Tuning a nanobody against a bacterial HicB family protein

The surface this nanobody covered on its target, a bacterial HicB family protein, was made of a helical stretch, some strands and their neighboring loops. It offered a mixture of hydrophobic, polar and charged residues.

The target sequence was: MNNVIEIDGHKAVVSLDPDIGLLRGEFLGLNGGADFYGESIDALRKEGATSLAVFLDMCAEKGIAPYREFSGKFNLRLDPKLHEAAVIAARAEDKSLNEWITDVIAEAAER

The starting nanobody was: QVQLVESGGGLVQAGGSLRLSCAASGSRFSLMHMGWYRQAPGKQRELVAAIFRTGITKYADSVKGRFTISRGNAKNTVYLQMNSLSVEDTAVYYCAAAAFYSGGGALSSENFDYWGQGTQVTVSS

Backbone model:
Amino acid sequence: MNNVIEIDGHKAVVSLDPDIGLLRGEFLGLNGGADFYGESIDALRKEGATSLAVFLDMCAEKGIAPYREFSGKFNLRLDPKLHEAAVIAARAEDKSLNEWITDVIAEAAER
Amino acid sequence: QVQLVESGGGLVQAGGSLRLSCAASGSRFSLMHMGWYRQAPGKQRELVAAIFRTGITKYADSVKGRFTISRGNAKNTVYLQMNSLSVEDTAVYYCAAAAFYSGGGALSSENFDYWGQGTQVTVSS
């Protein structure tokens, strides 16, 4: 998460845009695009705050939900040996595979 | 809502200059990214120049060094100064505005939600 910043409680991924020659910020979890640009991290934070405010205000005016929704369901494809290892690890902790994977994801995301 | 009205087009001899203006109505001009697009007969609409709300500018390669985009936020107006005009610059010029960008296409026409009705520029040889 070394390239993630927080602007007014919202996380954004920072990258270099070589076509424009500026730093680019992209908010995570928005129901639409509010990308922003800056010449420095300080400028990027300021422009990000403006872009976020404009995005949220437009969503309110148009009755659009501003954040993406996640169902909590997704598909995972694993090497068969890794799949077996996960099942064994889950049973060793007296957990279902779903419970075990959920706990692993929670620890990784919180770190 | 934003309404855009272009002016300043017309007939000019090759090598001449024109200055286009785009007057914006609405309360959010200073928060908008602005652009000029053009469309020649039988061709697709193409970006000419854009100016971010921060003042950063971008130009099409075909107009770099000849055209200058600028904005006067106190007058809610964006300008396109066009110098050294040639017959290939003949087109309808459109003013456009966007509140924000989406995805990786910062200057894509898809990001521009508001468009003027266009002003004709004709360059005679």

Residues were numbered sequentially along each chain, without an antibody numbering scheme. Each mutant was built on the best design so far, the current lead, and compared with it. All structures and binding outcomes here were computed, and none was measured.

The first mutant carried G103H in CDR3, the nanobody's third binding loop. The starting design had no reliable position on the target, so G103 had no contacts to assign. The mutant ranked lower and was set aside. Its position was also uncertain, leaving the drop unexplained.

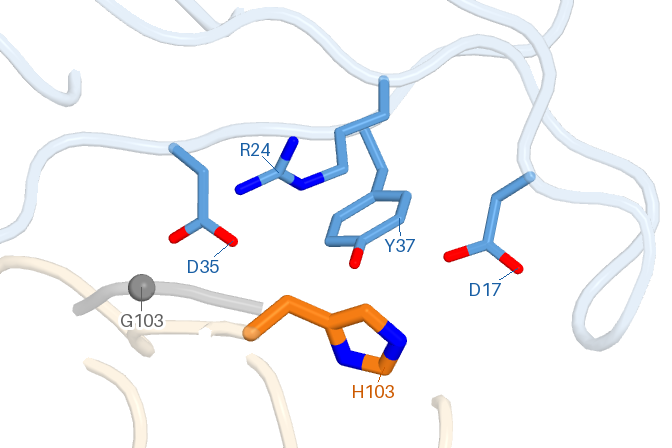
G103H is shown with the old side chain in gray, the new one in orange and target residues D17, R24, D35 and Y37 in blue. Dashes in these pictures mark polar contacts in a single prediction; the description keeps to bonds found in a majority of the models.

L31M changed a CDR1 leucine whose partners were likewise unknown. Computed binding went down, and the starting design remained the current lead. With no dependable model of either complex, there were no contacts to suggest why.

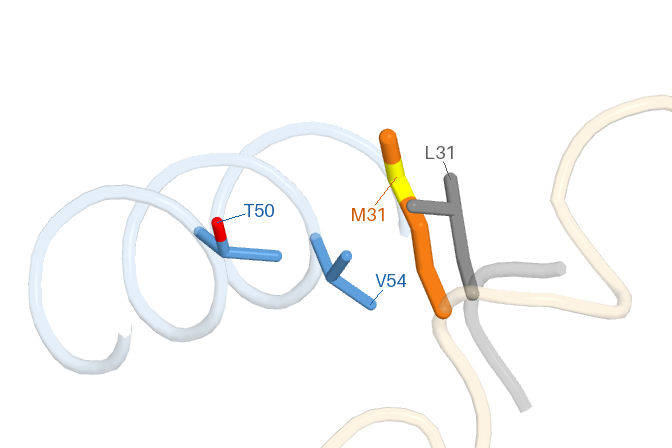
L31M is shown with target residues T50 and V54.

A99L enlarged a CDR3 alanine, again with no established contacts. This mutant ranked far higher and became the current lead. The nanobody now took a well-defined position, with L99 resting against V54 on the target's helix. Leucine probably reached a hydrophobic surface that alanine was too short to cover.

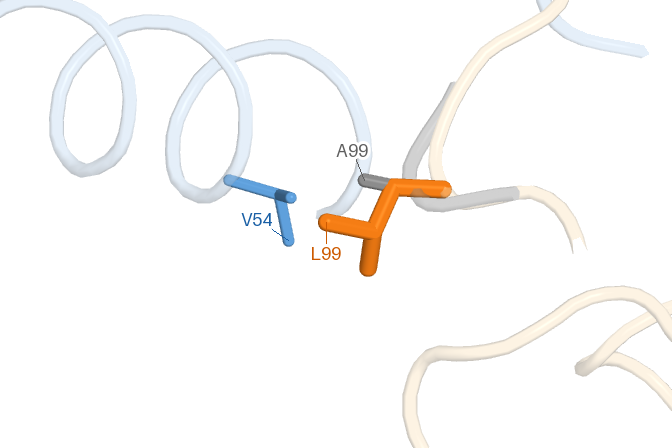
A99L is shown with target residue V54.

Next door, F100L replaced a ring that lay against target V54, F55 and M58. The calculation favored the mutation, and it was carried forward. L100 kept those partners and added target A34. Nearby, binder Y101 gained a backbone-to-backbone hydrogen bond with target A34 and contact with D35, while the backbone of binder A106 hydrogen-bonded to target Y37. The smaller side chain may have let the whole loop settle closer.

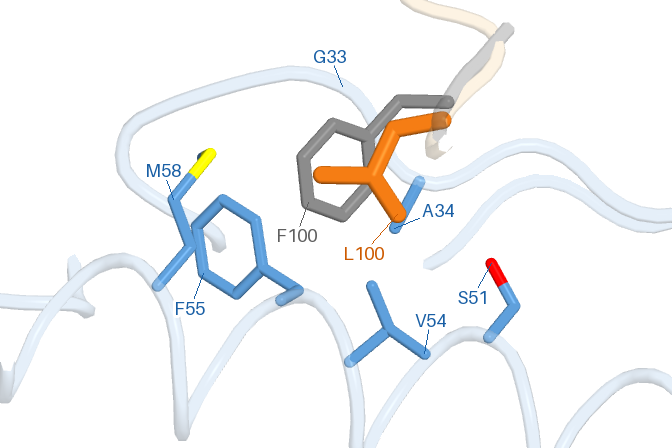
F100L is shown with target residues including A34, V54, F55 and M58.

In CDR2, R53S shortened an arginine that leaned on target E47 and T50 and formed a salt bridge with E47. Computed binding fell sharply, so arginine stayed. The mutant could no longer be placed reliably on the target. Serine lacks both the charge and the reach of arginine, which suggested that an anchor had been lost.

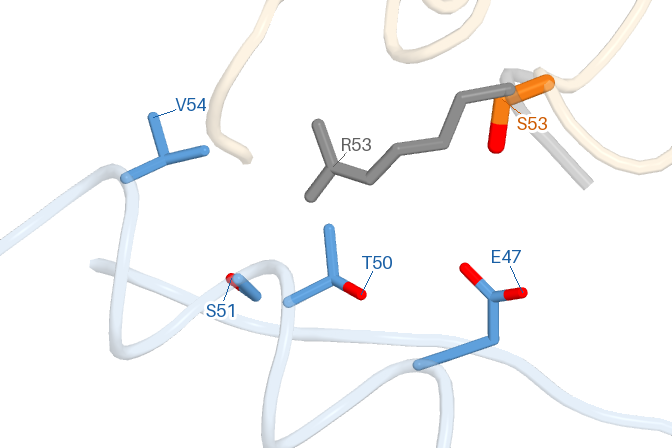
R53S is shown with target residues E47, T50, S51 and V54.

S102T added a methyl group to a CDR3 serine that touched target G33. The ranking hardly moved, and the current lead was retained. Threonine touched the same glycine, its extra methyl apparently finding nothing useful to do.

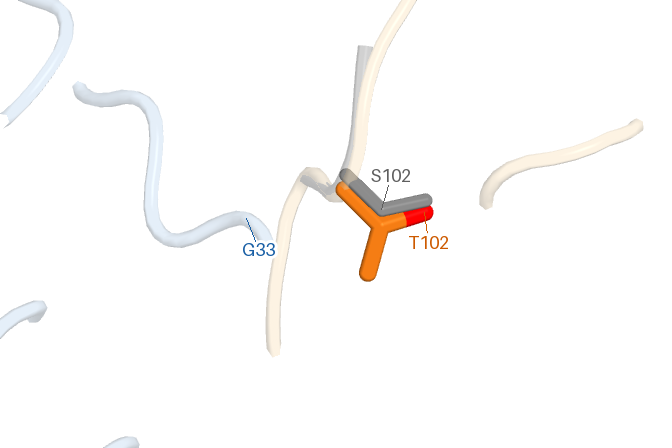
S102T is shown with target residue G33.

Y101L replaced a CDR3 tyrosine that lay against target D35 and Y37 and made backbone-to-backbone hydrogen bonds with A34 and D35. It was predicted to strengthen binding and joined the current lead. Leucine kept the backbone bonds and the Y37 contact, and the backbone of binder G103 gained a hydrogen bond to target D35. However, position 101 no longer packed against D35, binder L100 lost target M58, and binder A106 lost its hydrogen bond to Y37. Leucine may have allowed a better loop fit, though this mixed exchange did not clearly explain the gain.

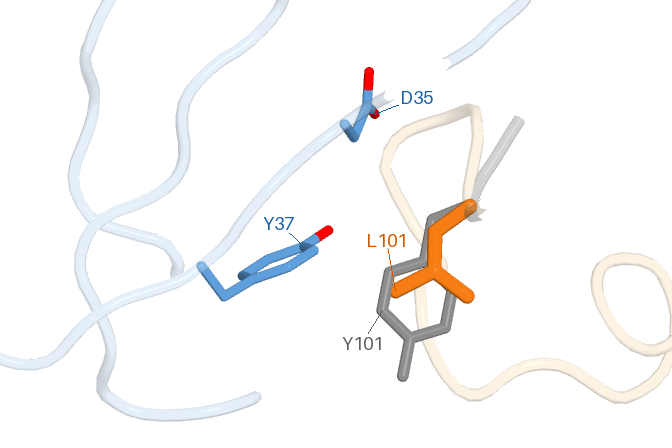
Y101L is shown with target residues D35 and Y37.

T54Y put a large ring in place of a CDR2 threonine that contacted target E47. The calculation disfavored it, and threonine was kept. Tyrosine still met E47, and it also packed against target Y37 and hydrogen-bonded to its backbone. The added contacts did not account for the decline, although fitting the ring may have carried a cost in crowding.

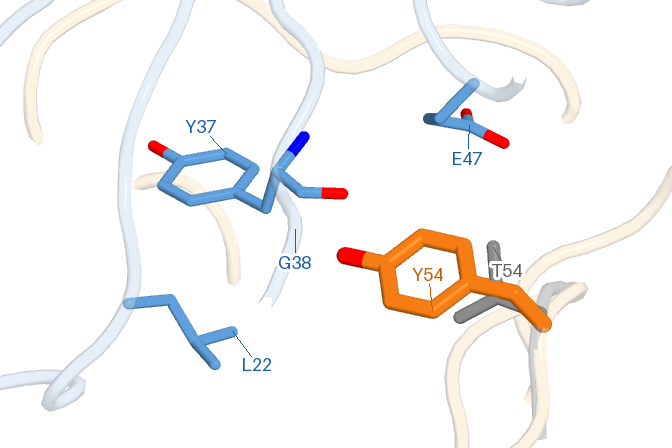
T54Y is shown with target residues L22, Y37, G38 and E47.

R28N exchanged a CDR1 arginine that formed a salt bridge with target E61. Computed binding stayed about level, and the mutation was not adopted. Asparagine made no lasting contact with the target. The bridge was probably worth little, as is common for charge pairs exposed to water.

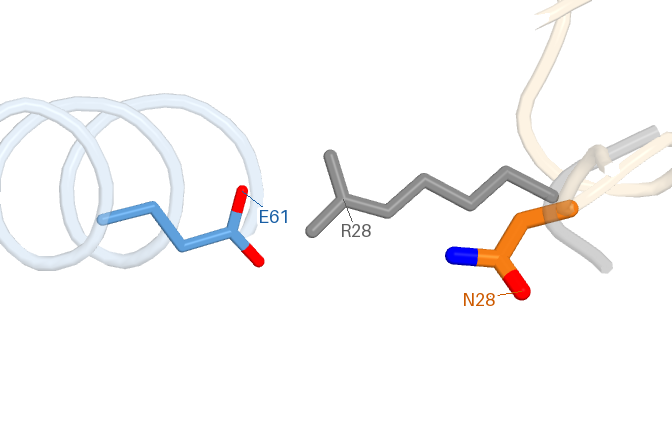
R28N is shown with target residue E61.

L31V trimmed the CDR1 leucine, which in the current lead sat against target V54. The two designs ranked about equally, so leucine remained. Valine also reached V54, suggesting that a shorter hydrophobic side chain was enough here.

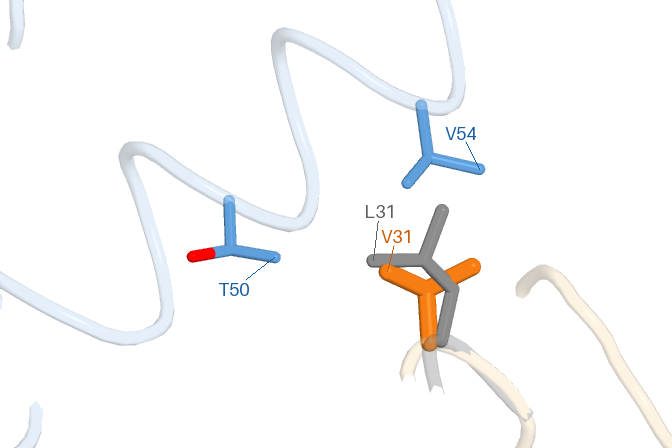
L31V is shown with target residues T50 and V54.

R28T returned to the arginine paired with target E61. The calculation showed no real preference, and the current lead stood. Like asparagine, threonine found no stable partner, which supported the idea that this salt bridge was dispensable.

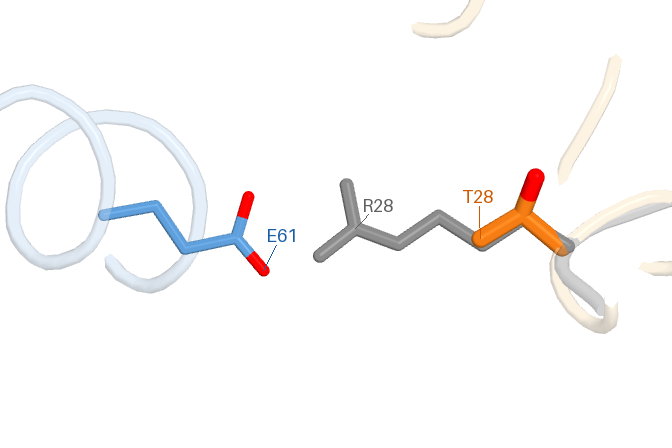
R28T is shown with target residue E61.

K58L altered a CDR2 lysine that ran along target I20 and L22 and hydrogen-bonded to the I20 backbone. Predicted binding was essentially unchanged, and lysine stayed. Leucine retained only the packing against I20, and binder G103 lost its hydrogen bond to target D35. Either those interactions contributed little, or the more hydrophobic side chain made up for them.

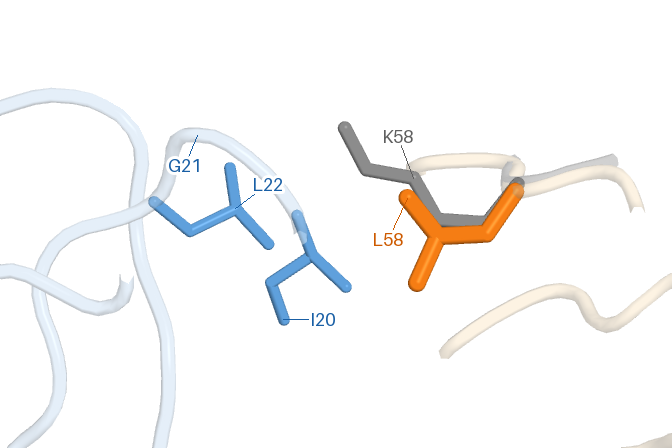
K58L is shown with target residues I20, G21 and L22.

S102Q lengthened the serine beside target G33. The mutant ranked roughly level with the current lead and was not carried forward. Glutamine kept the contact and added a hydrogen bond to the G33 backbone, but binder L101 lost its backbone bond with target A34. The gain and loss may have canceled.

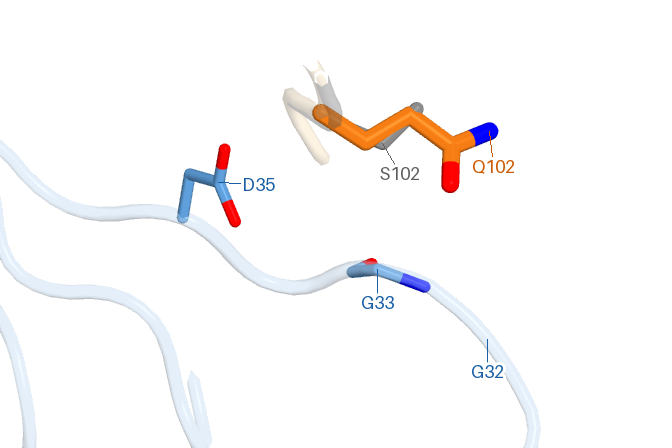
S102Q is shown with target residues G32, G33 and D35.

I56N put a polar side chain in place of a CDR2 isoleucine that rested on target L22 and E39. Computed binding held about steady, leaving the current lead in place. Asparagine kept both partners and hydrogen-bonded to E39. Binder F52 gained contact with target I20, while binder K58 left target I20 and L22 for a hydrogen bond to the D19 backbone. This part of the interface seemed able to rearrange at little cost.

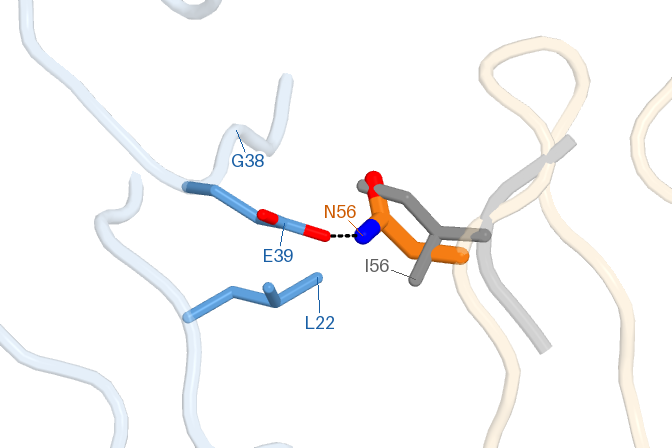
I56N is shown with target residues L22, G38 and E39.

R53K substituted another positive residue for the arginine that bridged to target E47 and packed against E47 and T50. The mutant ranked far lower and was dropped. Lysine preserved the salt bridge but not the packing. Binder L99 also lost target V54 and binder K58 lost target L22, although binder F52 gained target I20. Together with the serine result, this suggested that the position needed more than charge, probably arginine's long side chain and flat tip lying against the helix.

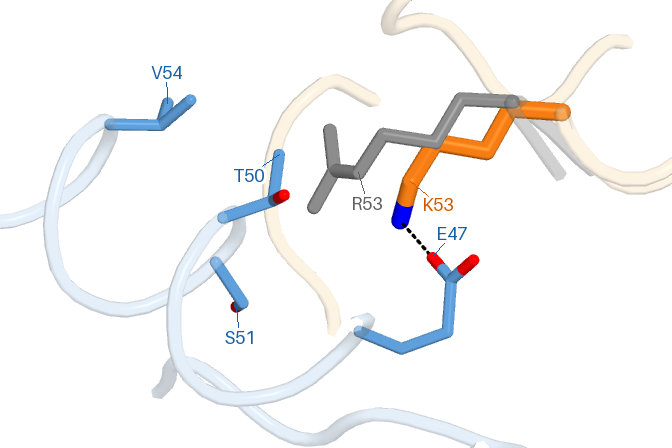
R53K is shown with target residues E47, T50, S51 and V54.

G103D gave an acidic side chain to the glycine whose backbone now hydrogen-bonded to target R24 and D35. The ranking was about the same, and glycine was retained. Aspartate had no persistent contact with the target, so those bonds were perhaps not essential.

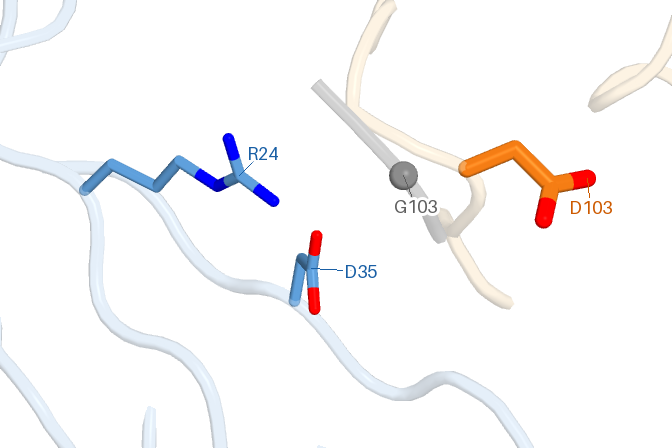
G103D is shown with target residues R24 and D35.

The best design overall was A99L+F100L+Y101L, which ranked far higher than the start and had a confidently predicted interface.

Its sequence was: QVQLVESGGGLVQAGGSLRLSCAASGSRFSLMHMGWYRQAPGKQRELVAAIFRTGITKYADSVKGRFTISRGNAKNTVYLQMNSLSVEDTAVYYCAAALLLSGGGALSSENFDYWGQGTQVTVSS

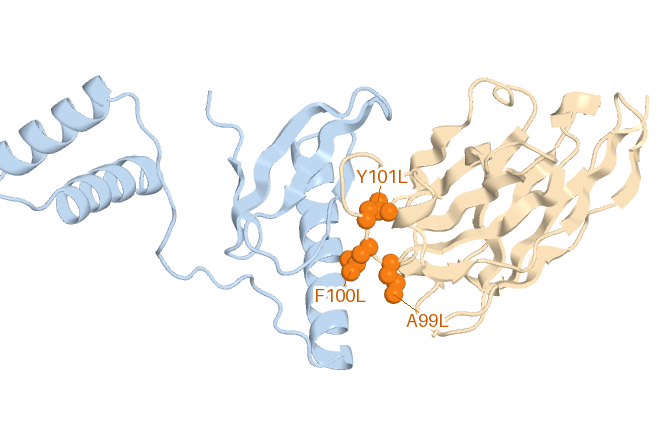
The final complex is shown with the target in pale blue, the binder in pale orange and the side chains changed by A99L+F100L+Y101L as orange spheres.

For this target, the predictions favored a run of leucines in CDR3: L99 on target V54, L100 on A34, V54 and F55, and L101 on Y37, with its backbone paired to A34 and D35. Leucine ranked far above alanine at 99 and above the aromatic residues at 100 and 101. The other strong preference was arginine at binder position 53, supplying both a salt bridge to target E47 and packing along the helix. Binder F52 covered target L22 and Y37, and binder A106 also met Y37, but neither was varied.

The calculation was largely indifferent to the mutations tried at binder positions 28, 56, 58 and 102, and to L31V and G103D. It argued most strongly against replacing R53, even with lysine, and it also disfavored T54Y and, in the starting design, L31M and G103H. An added hydrogen bond was not by itself a sign of better predicted binding, and the gains all came from adjusting hydrophobic side chains in CDR3.